Side-chain replacements in a minibinder against a DNA end protector protein

The target was the DNA end protector protein of a Chloroflexota bacterium, possibly just one domain of it, and the binder was a 63-residue minibinder. All structures and effects on binding here came from prediction, with nothing measured at the bench.

Target sequence: MAQQDQTFLDKLKNAIRRNEGQPKTRNASQWFRRKVGALRAELRSRFSEVDTADEFYKTAKKTGRGNITPGAMASYFYDPKTKDKMKYYDRFPLIMCVKMYGNGFLGLNFHYLPPLLRAKLMDAIDRSKSVNYEGLARIKQIKPTVKRYLYKHITSRVVIVDDDEKEIALFLPTERFKKENKLVVWGDSRGMI

Starting binder: MSRVERIVDELTQEVAEIFGLSREQAERVYRFALRRGGFSEEMSRDEIESRFSDAFFEWHELQ

Structure prediction before any mutation:
């Protein structure tokens, strides 16, 4: 009975059962907020009274922008070049790299996805023997979460998320959206409610 | 082949390439999506794509 045999969906569902039972479709965003809040409280004894993004950043095991390659999960503080023209943006992205350039990369920012879709996507990736990461941008509900990140606009060290950190990273409320709240962002990304 | 079927076939081929599905798996995805997607010929391509994405992840979850 090894924990690495559990799917991300199982891990998310178990966190829900521990705190309030099964998710309800109409209240998915509200449910997530409560579940992430409960997960945050569960981890509170490990962190000071600081922001959860800061706490995750300080406790992560690996750093280094040189390890941002397709399939790698990374987090960092970011100041977008075009922020004045953006409807909203995330200052603390949690990305999976899908394509590299000389001056940056294309990253799928998980914070633009509701947690249920994060879990399902990660499970699909983990079960595949190979993944065309660049192709993920063609999937309808994932396409709006794929963002261009420039190395010069990363304002911190880069945290590379290890396998044993992925559950916490994906479901701890580390997002720092500006101009809109995450419920609006998630609604826009799915094109529904 | 109807418009919906052609679009769903295109989308199936895309996810098959993305996730490395076999021909047999892609056939199962295609049939599953047509059965579960709730498609209609009046739907925009954007709506068909959204429903297909949901159906694909449901199919994958059941594997």
């Amino acid at each position: 009975m090894a924990q690495q045999d559990q799917t991300f969906l199982d891990k998310l569902k178990n966190a829900i059962r521990r705190n309030e039972g099964q998710p309800k479709t109409r209240n998915a965003s509200q449910w997530f907020r409560r579940k992430v809040g409960a997960l945050r409280a569960e981890l509170r004894s490990r962190f000071s009274e600081v922001d959860t993004a800061d706490e995750f950043y300080k406790t992560a095991k690996k750093t280094g922008r040189g390890n941002i390659t397709p399939g790698a999960m990374a987090s960092y503080f970011y100041d977008p070049k075009t922020k004045d023209k953006m409807k909203y943006y995330d200052r603390f992205p949690l990305i999976m790299c899908v394509k590299m350039y000389g001056n940056g990369f294309l990253g799928l920012n998980f914070h633009y996805l509701p947690p249920l879709l994060r879990a399902k996507l990660m499970d699909a990736i983990d079960r595949s023997k190979s993944v065309n990461y660049e192709g993920l941008a063609r999937i309808k509900q994932i396409k709006p979460t794929v963002k261009r990140y420039l190395y010069k606009h990363i304002t911190s060290r880069v945290v590379i998320v290890d396998d044993d950190e992925k559950e916490i990273a994906l479901f701890l409320p580390t997002e720092r959206f500006k101009k809109e709240n995450k419920l609006v962002v998630w609604g826009d990304s799915r094109g529904m409610i | 082949m109807s418009r919906v079927e052609r679009i769903v076939d295109e989308l199936t081929q895309e996810v098959a390439e993305i996730f490395g599905l076999s021909r047999e798996q892609a056939e199962r995805v295609y049939r599953f999506a047509l059965r579960r997607g709730g498609f209609s010929e009046e739907m925009s391509r954007d709506e068909i794509e959204s429903r297909f994405s949901d159906a694909f992840f449901e199919w994958h979850e059941l594997q």

The binder sat against the target through its first and third helices. From helix 1, I18 and F19 covered a nonpolar patch formed by target A124, I125, G135, L136 and I139, while E17 reached N132 and R138. From helix 3, F57 rested on target L117, K120 and L121, with polar neighbours meeting K120, R127, K140 and Q141. Each mutant was built on the working design, meaning the best so far, and compared with it.

The first mutant was G20S, in the binder loop after helix 1, where glycine only grazed target S130. The predicted consequence was stronger binding. Serine hydrogen-bonded to both the backbone and side chain of S130, although binder F19 lost touch with I125. A small hydroxyl group apparently suited this polar target loop. G20S entered the working design.

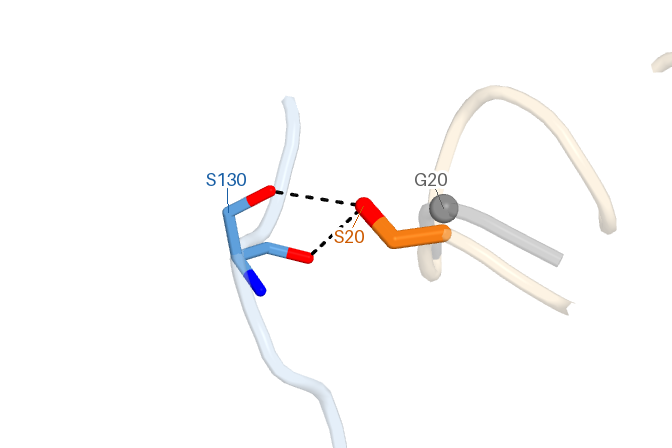
G20S beside target S130, with the old side chain gray, the new one orange and target residues blue. Dashes in these pictures mark polar contacts in a single prediction; the text counts only contacts that most of the models share.

E17Q/E49V replaced two binder glutamates. E17 had a hydrogen bond to target N132 and a salt bridge to R138, while E49 in helix 3 brushed K140. The computed verdict on binding was much worse, and the mutant could not be placed reliably. Removing negative charge near basic target residues may have hurt, but the two replacements could not be judged separately.

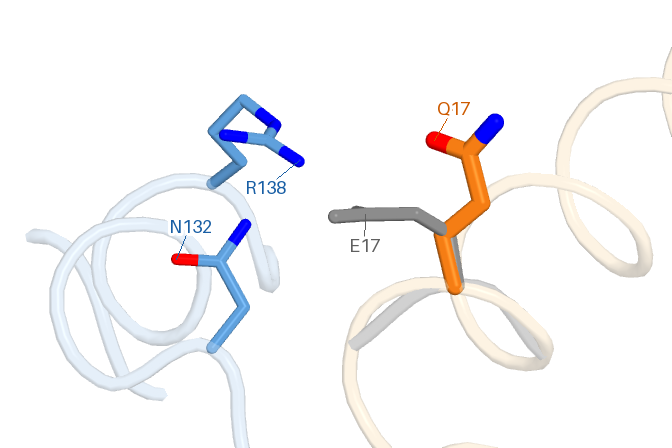
E17Q with target N132 and R138, overlaid on the earlier pose.

S20H put an imidazole ring in place of the serine bonded to target S130. Predicted affinity fell far below that of the working design. No dependable binding geometry emerged, possibly because the ring was too bulky to fit against the target loop.

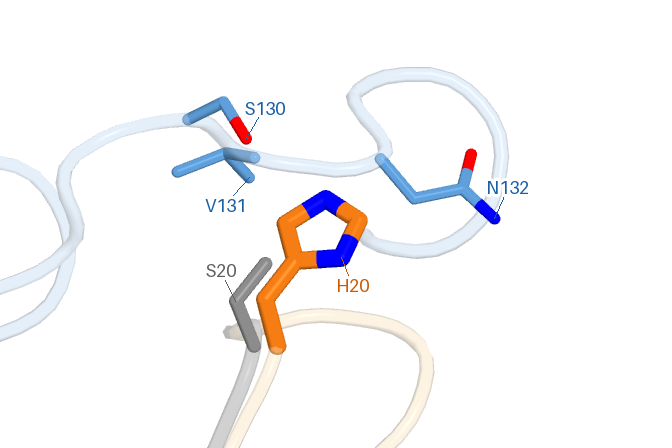
S20H near target S130, V131 and N132.

S20Q exchanged the same serine, with its bonds to target S130, for a longer, flexible amide. The modelled consequence was greatly weakened binding, with the binder's position left uncertain. Glutamine can also form hydrogen bonds, so the site seemed to need a short side chain as well as a suitable polar group.

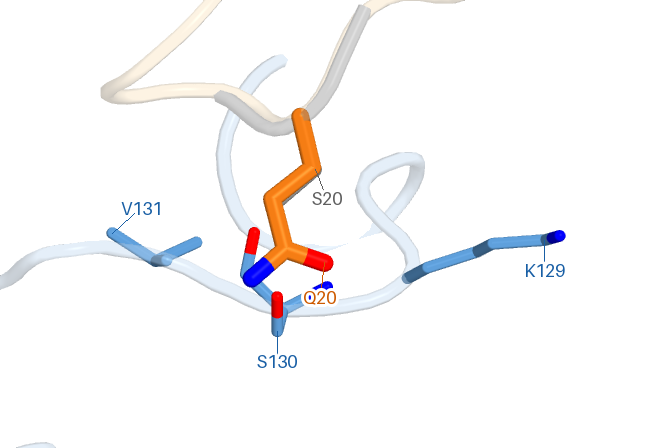
S20Q with target K129, S130 and V131, overlaid on the earlier pose.

E14V/H60V altered both contacting helices. Binder E14 had formed a salt bridge with target R138, and H60 had lain against A124 and R127. Binding was predicted to improve. V14 still touched R138, while V60 met K120 and A124 and kept the backbone hydrogen bond to R127. Binder F19 picked up L121 and I125, and S53 bonded to the K140 backbone, though E17 lost its bridge to R138. Compact nonpolar side chains may have allowed closer seating, but neither replacement could be credited alone. Both were carried forward.

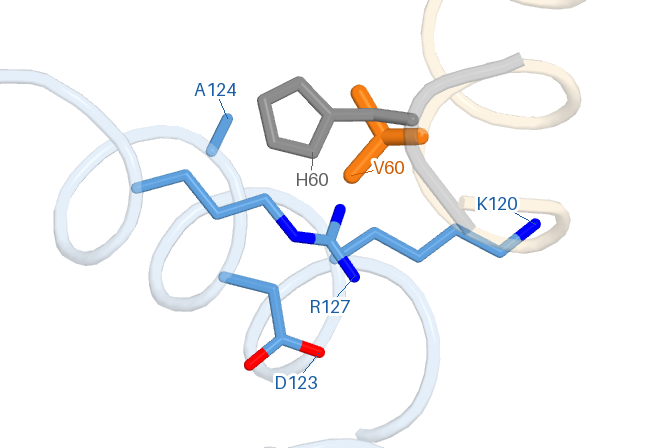
H60V among target K120, D123, A124 and R127.

I18K/F19S made the end of binder helix 1 polar. I18 had covered target G135, L136 and I139 and shared a backbone hydrogen bond with N132, while F19 touched L121, A124, I125, L136 and I139. The mutant's expected affinity sank far below the working design's, and its placement was unreliable. Lysine and serine were probably poor covers for such a hydrophobic surface.

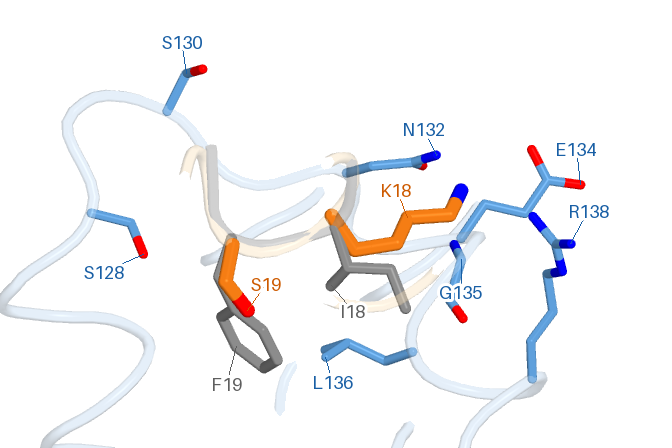
I18K/F19S with target S128, S130, N132, G135, L136 and R138, overlaid on the earlier pose.

F57Q swapped the helix 3 ring that contacted target L117, K120, L121, I139 and I142 for an amide. The predicted consequence was much weaker binding, with no trustworthy arrangement of the complex. Glutamine presumably left this hydrophobic site underfilled and offered polar atoms where they had few partners.

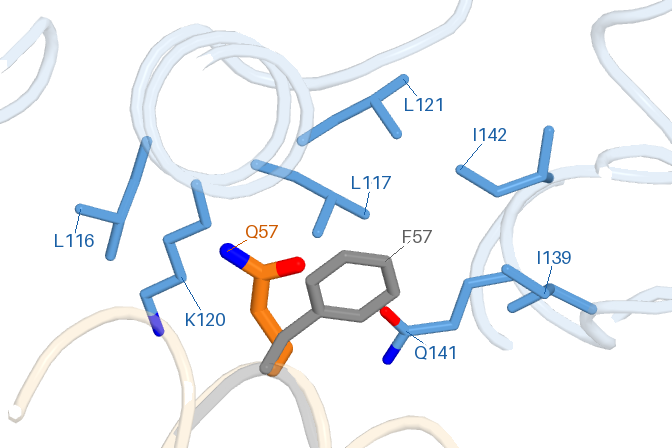
F57Q with target L117, K120, L121, I139 and I142, overlaid on the earlier pose.

E58M replaced a helix 3 glutamate that had no lasting contact with the target. The computed binding verdict was worse. Methionine found no partner either, and binder E17 shifted from target N132 to R138. The contacts did not clearly explain the decline, though losing negative charge near target K120 may have contributed.

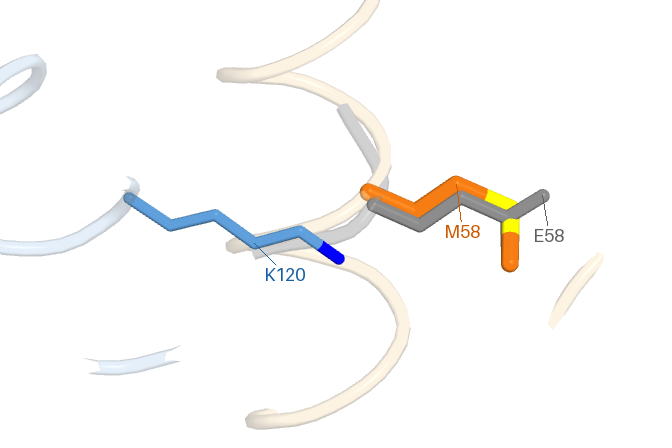
E58M and target K120.

V14W/D46Q enlarged the binder valine lying against target R138 and neutralized the helix 3 aspartate paired with K140. Modelled affinity dropped well below the working design's, and no settled pose was found. Crowding by tryptophan, loss of the salt bridge or both could have been responsible.

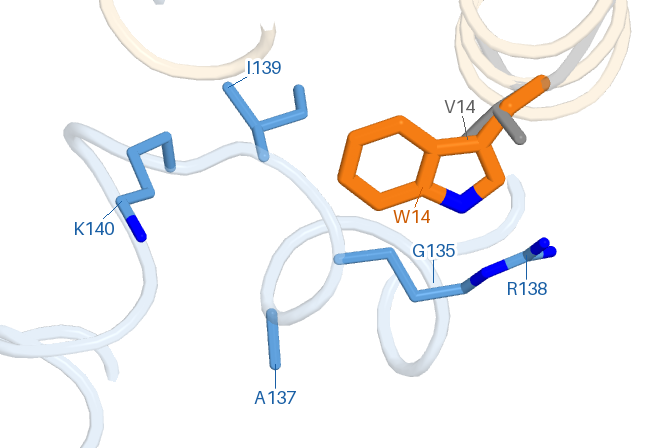
V14W with target G135, R138, I139 and K140, overlaid on the earlier pose.

E17N shortened and neutralized the binder glutamate that touched and hydrogen-bonded to target N132. Binding was predicted to be about preserved. Asparagine kept the hydrogen bond, suggesting that a polar group could serve here without a charge. The working design retained E17.

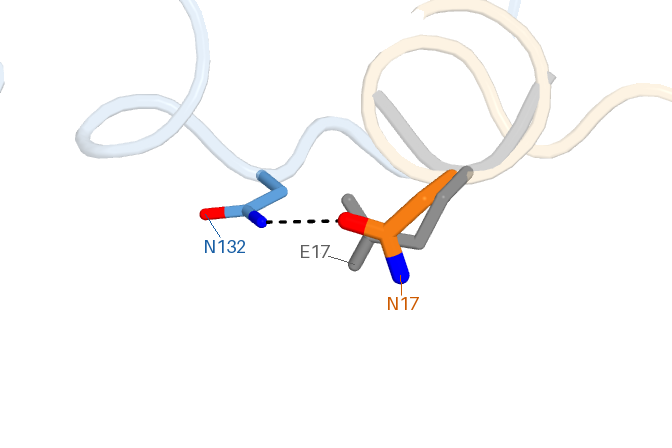
E17N beside target N132.

F19M substituted a flexible chain for the binder ring spanning target L121, A124, I125, L136 and I139. The predicted verdict was far poorer binding, with no convincing placement. Since methionine is also hydrophobic, the patch likely depended on the breadth and rigidity of phenylalanine.

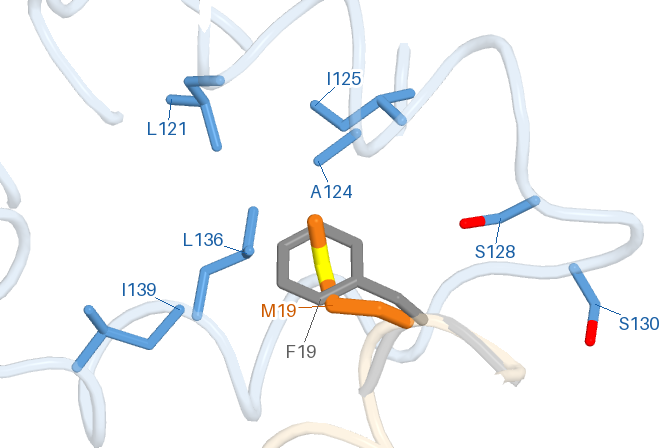
F19M with target L121, A124, I125, L136 and I139, overlaid on the earlier pose.

V60P placed proline near the end of binder helix 3, where valine touched target K120 and A124 and made a backbone hydrogen bond to R127. Computed affinity fell far short of the working design's, and the pose became uncertain. Proline lacks the amide hydrogen that holds a helical turn together, so it may have distorted this contacting end.

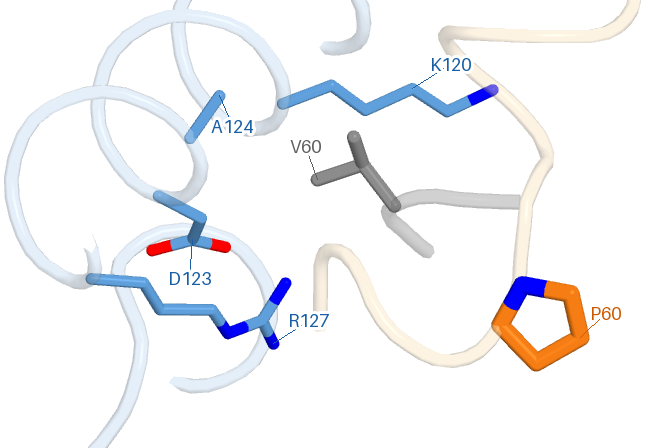
V60P with target K120, D123, A124 and R127, overlaid on the earlier pose.

V15I/E17L changed two helix 1 residues, V15 against target I139 and E17 bonded to N132. The predicted consequence was sharply weakened binding. I15 still met I139, but L17 only skimmed N132. Nearby contacts rearranged, with binder F19 trading L121 for S128, E49 leaving K140, and S53 bonding to Q141 instead of the K140 backbone. Leucine's inability to hydrogen-bond was a plausible cause, though the larger I15 could also have shifted the helix.

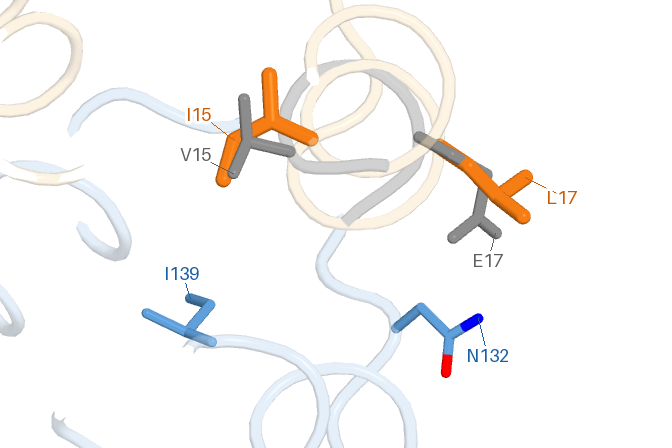
V15I/E17L beside target I139 and N132.

S20L/V60K replaced the binder serine bonded to target S130 and the valine against K120 and A124. The modelled verdict on binding was much worse, and the binder could not be positioned with confidence. Leucine repeated the pattern of larger residues at position 20, while lysine brought positive charge near target K120 and R127. Either could have accounted for the loss.

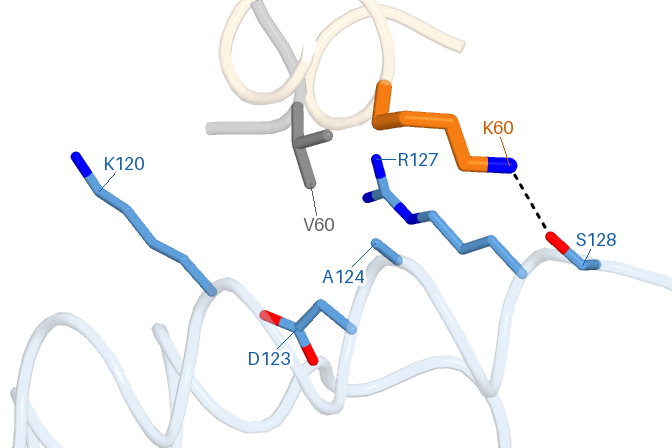
V60K among target K120, D123, A124, R127 and S128.

E58D shortened the helix 3 glutamate, which still lacked a stable target partner, by one methylene. Predicted affinity rose above the working design's. Aspartate formed a salt bridge with target K120, probably because the shorter chain held its carboxylate in a better position. Together with E58M, this pointed to a preference for an acid here. E58D was kept.

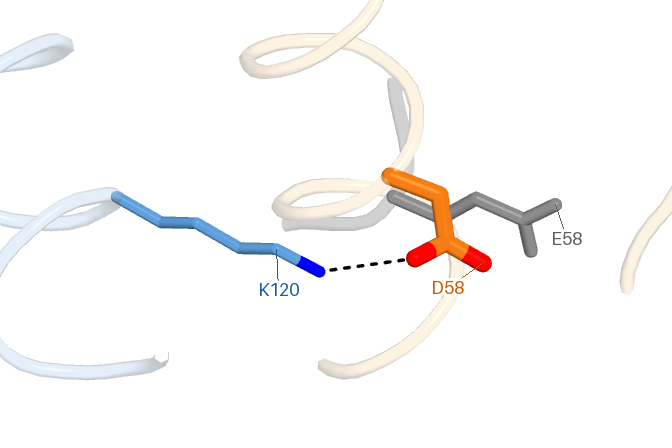
E58D and target K120.

Q13R/F39L changed one residue in binder helix 1 and one in a loop, neither in sustained contact with the target. The computed consequence was strengthened binding. Neither new side chain engaged the target, although binder V60 gained contact with R127. The contacts left the gain largely unexplained, and an effect through the binder's own fold was only a possibility. Both replacements joined the working design.

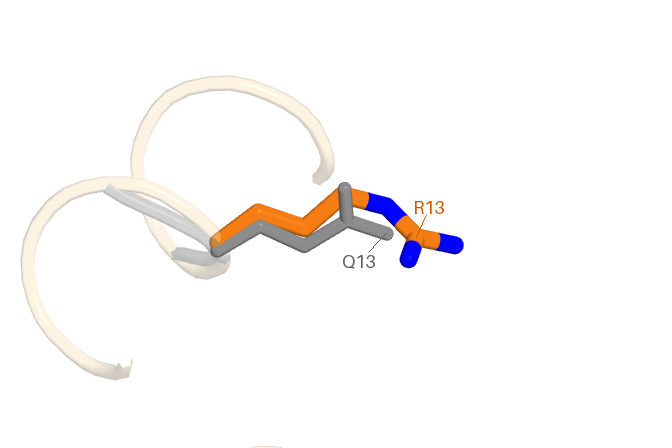
Q13R, with no target residue close enough to be drawn.

D54H/E61D altered two acids in binder helix 3. D54 had bonded to target Q141 and paired with R190, while E61 lay along L9, K120 and the like-charged D123. Binding was predicted to worsen greatly. H54 kept the bond to Q141 but not the R190 bridge. D61 turned to a salt bridge with R26 while staying near D123, and binder F57 and V60 lost A124 and R127, respectively. The missing R190 bridge or a displaced helix end may have outweighed the new pairing.

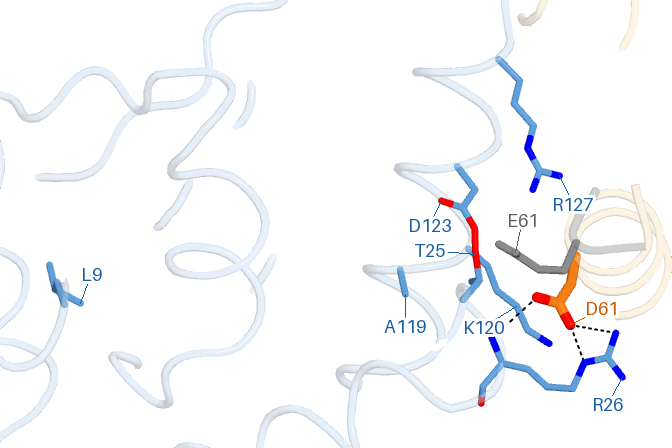
E61D among target L9, R26, K120, D123 and R127.

The best design overall carried Q13R/E14V/G20S/F39L/E58D/H60V and was predicted to bind far better than the starting binder, with a confidently modelled interface.

Final binder: MSRVERIVDELTRVVAEIFSLSREQAERVYRFALRRGGLSEEMSRDEIESRFSDAFFDWVELQ

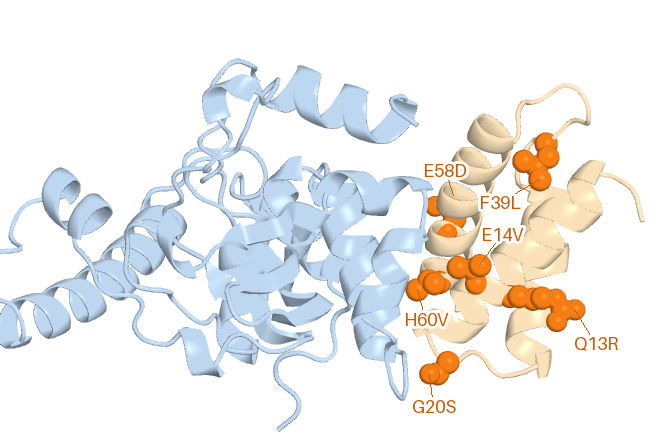
The final complex, with the target pale blue, the binder pale orange and side chains that differ from the start as orange spheres.

The predictions favored a hydrophobic centre, with phenylalanines at binder positions 19 and 57 and I18 alongside, covering target L117, L121, A124, I125, L136 and I139. At the edge they favored a small serine at 20 for target S130, and glutamate or asparagine at 17 to hydrogen-bond with N132. Valines at 14 and 60 helped as a pair. Aspartate at 58 suited target K120, and the best design retained D46 and D54 against K140 and R190, though those two were only ever replaced in combination with other residues. The changes to avoid, by these predictions, were giving up either central aromatic ring, adding bulk at 20 and putting proline at 60. Removing the helix 3 acids that faced the target's basic residues also looked unfavorable, with less certainty.